# Designing a minibinder against the succinate dehydrogenase iron-sulfur subunit

The chemical problem at this site on the Enterobacteriaceae succinate dehydrogenase iron-sulfur subunit was one of mixed character. Small hydrophobic side chains lay among backbone groups and charges of both signs, so a binder had to cover nonpolar surface without stranding polar atoms. All structures and binding changes described here were predicted, not measured.

Target sequence: MGTTRWEKRNIAEAIPIWKEELCTQCNHCVAACPHSAIRAKVVSPEAMEHAPASLHSLDVKSRDMRGQKYVLQVAPEDCTGCNLCVEVCPAKDRQNPEIKAINMMSRP

Starting 91-residue binder: HLYELFERRFRDRGRPYQLVSIILLNGDIFGFDEDALARIFDGSSSSRRFVRRIKRRMVRYFRRQLKPRVARRVIRNISYYFDEFLRFLDQ

The two are predicted to dock like this:
């Protein structure tokens, strides 16, 4: 491990983790990220058939894109841990409002 | 069809892809239907004027939804993306 690679790979101690079951697809987190580390993708159901089983997706809510799948992806190497994405997320768990559709979680 | 136009024009375009995806996914918040949103793809001077109108509505939306300190940060980020997008349209 080189020192320069170590510094880049460890910019953020915690990164955003998507909890899709709470997500409203408002894209506040995507709009807010100053480093574009949070990325929304719209993909066809056919393309999803070839995706890893671990990739979480939602049916798109928008009428204009109905029939497609919504995926929110985080590029951890671009994240600085600023917390702005969590701050702007309006989607909270009803039982535990500290839990949102996106949360800062320690890196594994 | 908006999805097919979107994919053809913006696949692998980075920030332009992200901005347009927000606009298309959340267009009902801005009060635009599918026909209005298709104007993003026509590339004329009226497209640029329409994009600037979308920016104004998106800025207004975030000012209403977020605390002032947070809204200022988000609007700064969005404005950077819109400026880059308008330059992208000029190519």

A script chose the edits. Each mutant was built on, and compared with, the best design up to that point, called the parent sequence.

## Q to T at position 18, N to L at position 26, E to K at position 34

When these edits were applied, predicted binding weakened. Binder Q18 had rested against target V30 and R39 and hydrogen-bonded to the A40 backbone, but the shorter threonine made no lasting contact. L26 could not reproduce asparagine's hydrogen bonds to the target's Q25 backbone and N27. Those losses probably outweighed the new salt bridge from binder K34 to target D64.

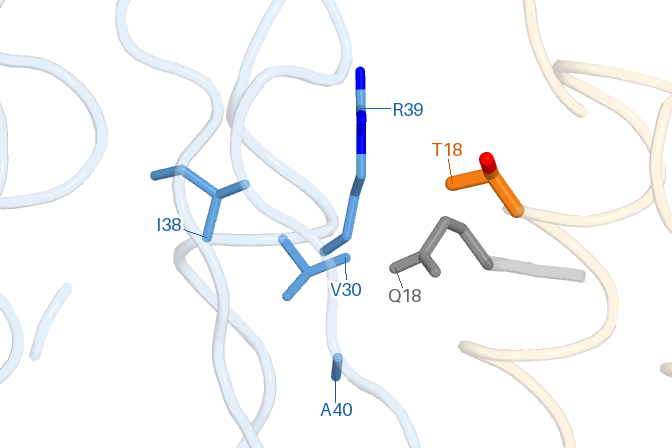
Q to T at position 18, with the old side chain gray, the new one orange, and target V30, I38, R39 and A40 blue. Here and below, any dashes link polar atoms that lie close in one sampled model; only those that persist from model to model count as bonds in the text.

## F to L at position 6, E to M at position 7, L to A at position 66

Under these edits, computed affinity moved downward. Binder F6 had lain against target M65, and binder L66 against target V88; neither smaller replacement kept its contact. Position 7 had only grazed target V42, so lost hydrophobic coverage at the other positions seemed the likelier cause.

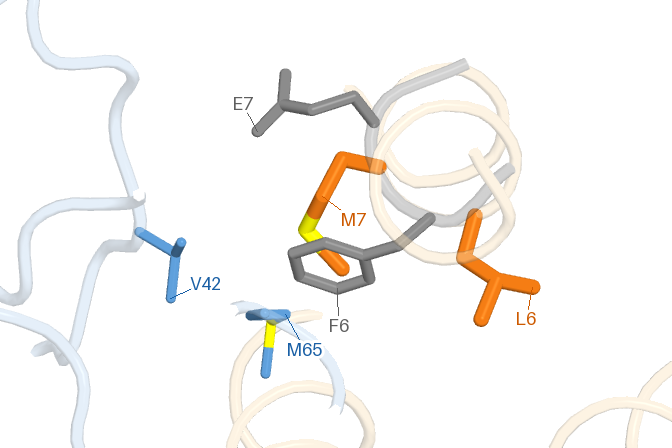
F to L at position 6 and E to M at position 7, with target V42 and M65.

## R to N at position 15, L to F at position 24, N to L at position 26

The predicted verdict on this mutant was strongly destabilizing for binding. Binder F24 touched target M65, but the backbone hydrogen bond from position 24 to target S62 disappeared. Leucine again removed the hydrogen bonds at position 26, and position 15 lost a marginal contact with target S36. No edit could be blamed individually.

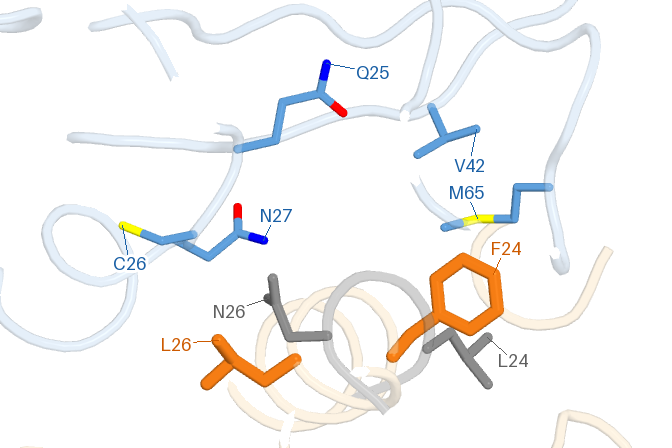
N to L at position 26 and L to F at position 24, with target Q25, C26, N27, V42 and M65.

## E to Q at position 34

Modelled binding after this edit was weaker. Glutamine removed a negative charge beside target D64 and settled against that residue, which looked favorable locally. However, binder F6, Y17 and L24 lost their respective contacts with target M65, V42 and S62, suggesting that the wider fit had shifted.

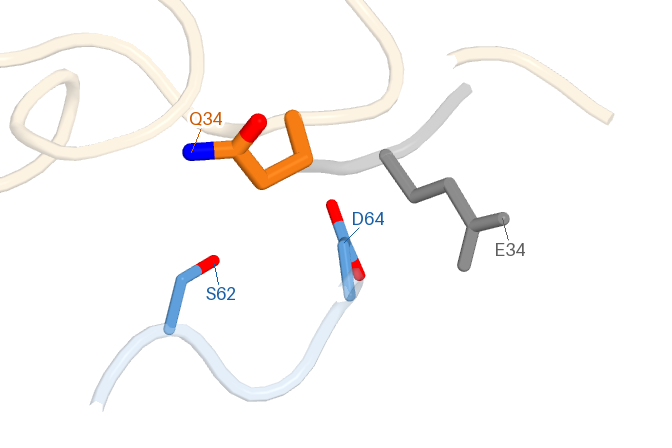
E to Q at position 34, with target S62 and D64.

## L to F at position 66

Following this edit, the complex showed improved predicted binding, and the mutant became the parent sequence. Leucine, in a binder loop, had reached only target V88. Phenylalanine also met target H28, which binder F62 ceased to touch, while binder N77 moved its hydrogen bonding from the target's A32 backbone to A31 and C33. The broader ring plausibly covered this patch better.

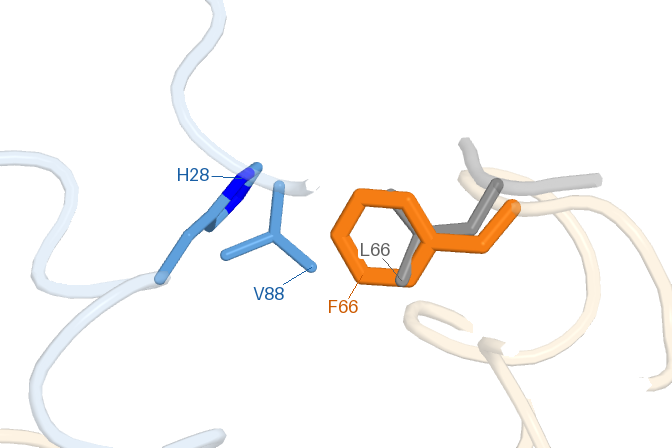
L to F at position 66, with target H28 and V88.

## Y to M at position 3, Q to N at position 18

With these edits applied, binding was expected to weaken. Binder M3 kept tyrosine's contacts with target V42 and M65 but lost Q68. The shorter N18 hydrogen-bonded to the target backbone at I38 instead of A40, and binder Y17 lost its bond to target V42. Either edit might have loosened the fit along this strand.

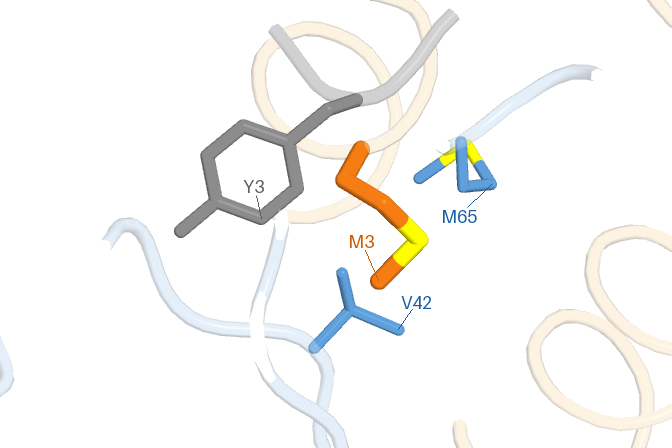
Y to M at position 3, with target V42 and M65 and the old binder overlaid on the new pose.

## D to G at position 12, F to Y at position 62, Y to M at position 81

Under these edits, predicted affinity rose, and all three entered the parent sequence. The contacts did not explain the gain. Loop position 12 stayed off the target, binder Y62 touched target A31 as phenylalanine had, and M81 gave up tyrosine's hydrogen bond to target S36.

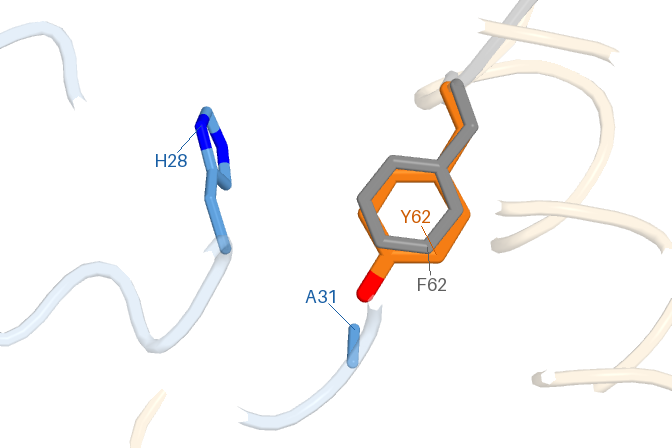
F to Y at position 62, with target H28 and A31.

## E to D at position 4

This edit was computed to be roughly neutral for binding and was not kept. Neither acidic side chain, on the binder's first helix, made steady contact with the target.

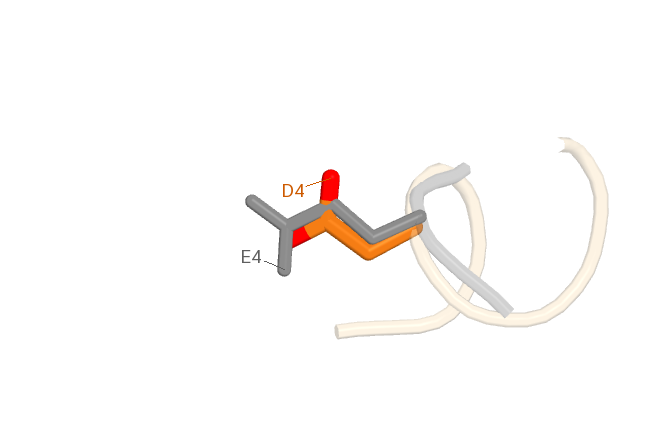
E to D at position 4, with no target residue close enough to draw.

## I to L at position 22, L to F at position 25, I to Y at position 78

Predicted binding after these edits was much weaker. Binder L22 lost isoleucine's contact with target V30. F25 added target N27 and S62 to leucine's neighbors, while Y78 still touched only target A31. The binder also lost hydrogen bonds to target S44 and S62, so the larger rings may have crowded an already close fit.

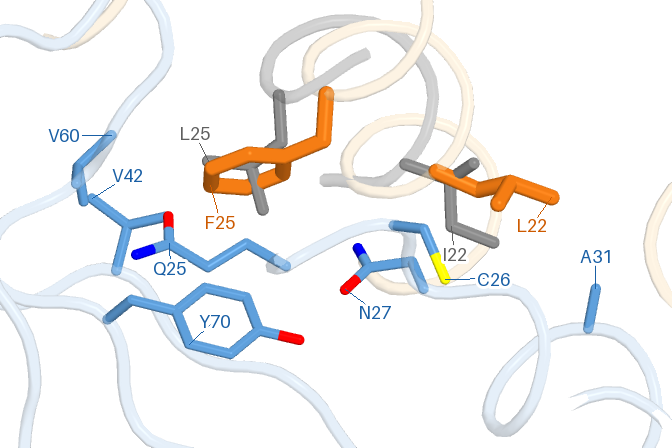
L to F at position 25 and I to L at position 22, with target residues including N27, A31, V42, V60 and Y70.

## F to I at position 6, I to K at position 78

Following these edits, the modelled complex showed severely impaired binding and could not be placed with confidence. In the parent sequence, binder F6 had covered target M65, and binder I78 had covered target A31. Losing a ring and putting a charge against alanine were both plausible causes, but the uncertain structure could confirm neither.

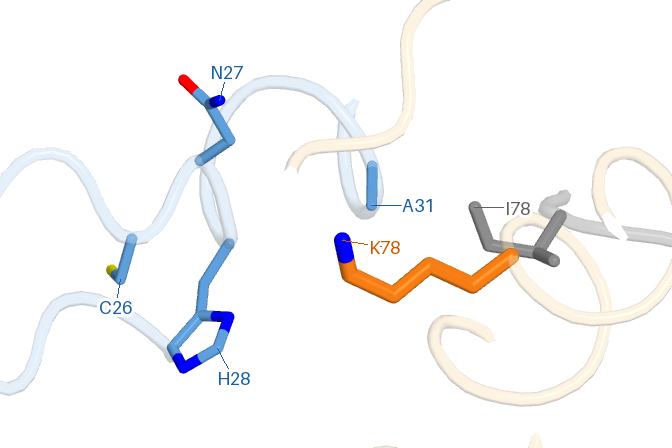
I to K at position 78, with target C26, N27, H28 and A31.

## Q to E at position 18, Y to F at position 62

When these edits were applied, predicted binding declined. Binder E18 kept the contacts with target R39 and the A40 backbone but lost V30, and formed no salt bridge despite the neighboring arginine. Binder F62 added contact with target H28. The contacts gave no clear reason for the decline.

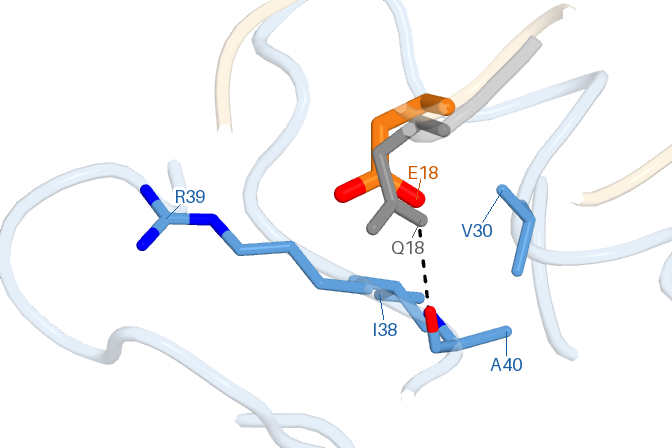
Q to E at position 18, with target V30, I38, R39 and A40.

## L to K at position 24, E to D at position 34

Under these edits, computed affinity hardly moved, and the parent sequence stayed. Binder K24 still lay against target M65, presumably through its aliphatic stem, though the backbone bond to target S62 was lost. Binder D34 kept a negative charge beside target D64. A new hydrogen bond from binder S21 to the target's A40 backbone may have offered some compensation.

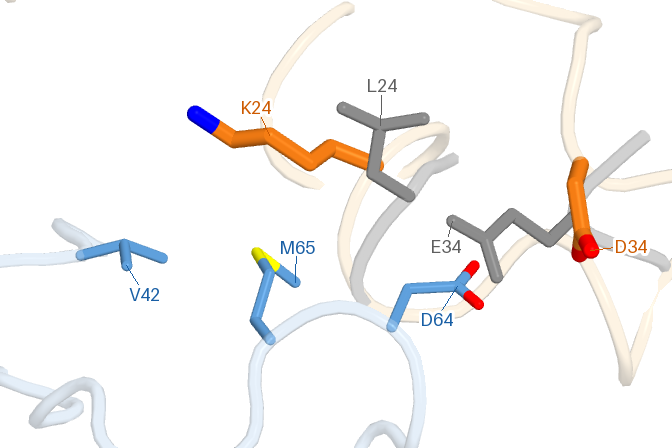
L to K at position 24 and E to D at position 34, with target V42, D64 and M65.

## R to K at position 15, Q to R at position 18, N to K at position 77

The prediction for this mutant was about neutral for binding, and it was set aside. Position 15 lost a hydrogen bond to target S36, while binder K77 gained one, keeping the bond to the target's C33 backbone but not A31. Binder R18 lost target V30 and A40 and lay against R39 despite their like charges. Glutamine at position 18 therefore appeared replaceable in this combination.

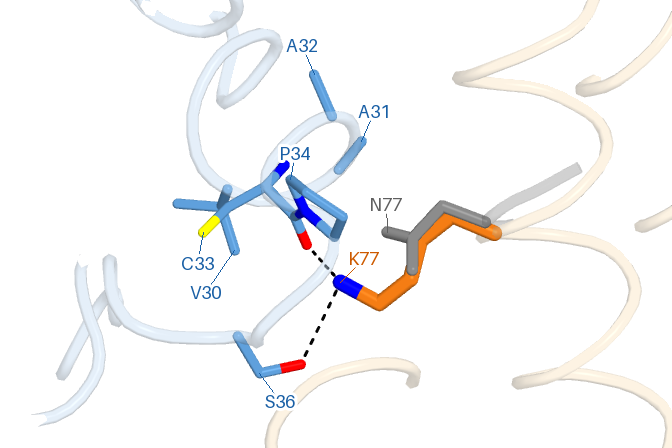
N to K at position 77, with target residues including A31, C33 and S36.

## N to F at position 26, D to L at position 33, E to D at position 34

Modelled binding after these edits was far weaker. Binder F26 lost all of asparagine's contacts with target Q25, C26 and N27, while position 33 stayed off the target. D34 remained near target D64 but no longer rested on it. Since D34 had been tolerated in another mutant, the lost hydrogen bonds at position 26 were the leading suspect.

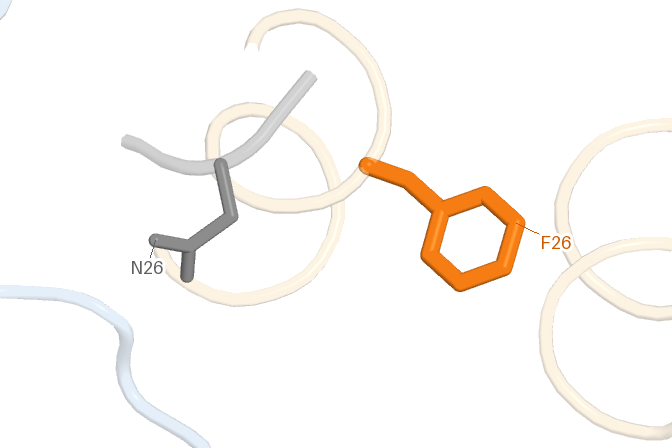
N to F at position 26, with the old binder overlaid on the new pose and no target residue close enough to draw.

## H to N at position 1, D to S at position 33

Following these edits, the complex showed better predicted binding, and both joined the parent sequence. Neither position made steady target contact before or after. Nearby, however, binder E34 left target D64 to lie against R63 and form a salt bridge with R66, while the backbone of binder D35 hydrogen-bonded to target D64. Removing the charge at position 33 may have let the loop resettle, although that edit was not isolated.

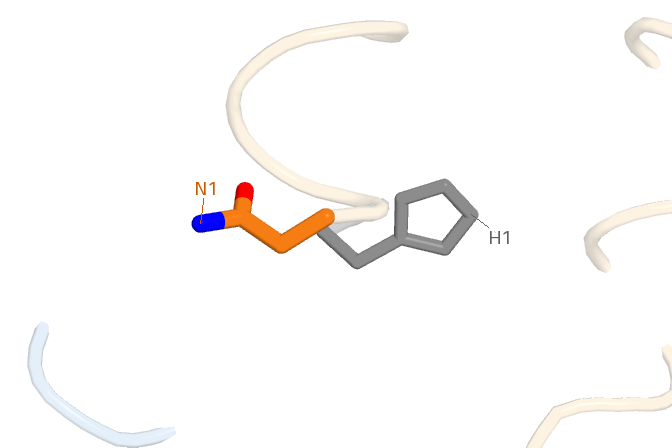
H to N at position 1, with no target residue close enough to draw.

## F to Y at position 6

When this edit was applied, predicted binding weakened, and the mutant was discarded. Tyrosine lost phenylalanine's contact with target M65, perhaps because its hydroxyl suited that nonpolar spot poorly. Binder Y17 also lost its hydrogen bond to target V42, and binder E34 returned to the vicinity of target D64.

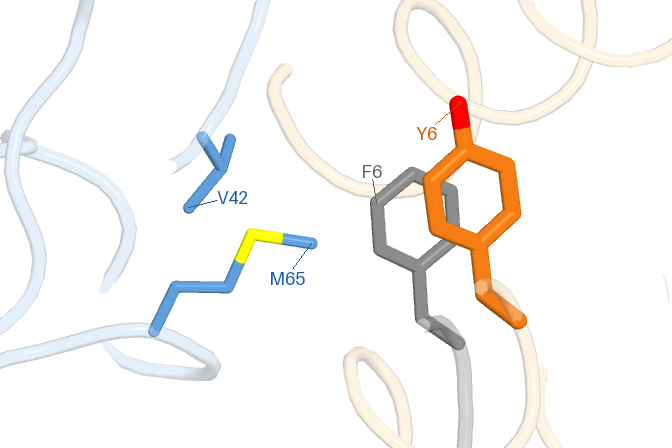
F to Y at position 6, with target V42 and M65.

## What this target wants from a binder

The best design carried N1, G12, S33, Y62, F66 and M81. It had a confidently modelled interface and was predicted to bind far better than the starting design.

Final sequence: NLYELFERRFRGRGRPYQLVSIILLNGDIFGFSEDALARIFDGSSSSRRFVRRIKRRMVRYYRRQFKPRVARRVIRNISYMFDEFLRFLDQ

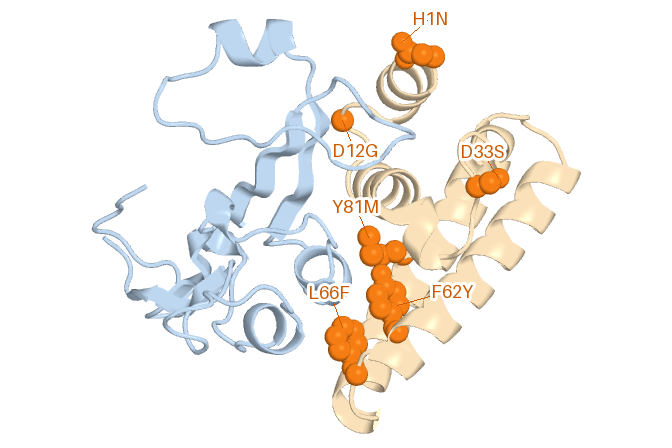
The final complex, with the target pale blue, the binder pale orange, and side chains that differ from the start as orange spheres.

The predictions favored hydrophobic side chains of the right shape. Binder Y3, F6 and L25 gathered around target M65, while binder I22, Y62, V74 and I78 covered target A31. Single edits supported phenylalanine over tyrosine at position 6, and over leucine at position 66, against target H28 and V88. Added bulk at positions 25 and 78, or a charge at 78, appeared only in mutants that fared very poorly, though always alongside other edits.

Polar contacts in the favored design mostly went to the target backbone: binder Y17 to V42, Q18 to A40, N26 to Q25, and N77 to A31 and C33. Every mutant with a hydrophobic residue at position 26, or a shorter one at position 18, fared worse, again in combination. At position 34, the predictions favored keeping an acid, ideally paired with target R66, and gave no support to neutralizing or reversing its charge simply because target D64 lay nearby.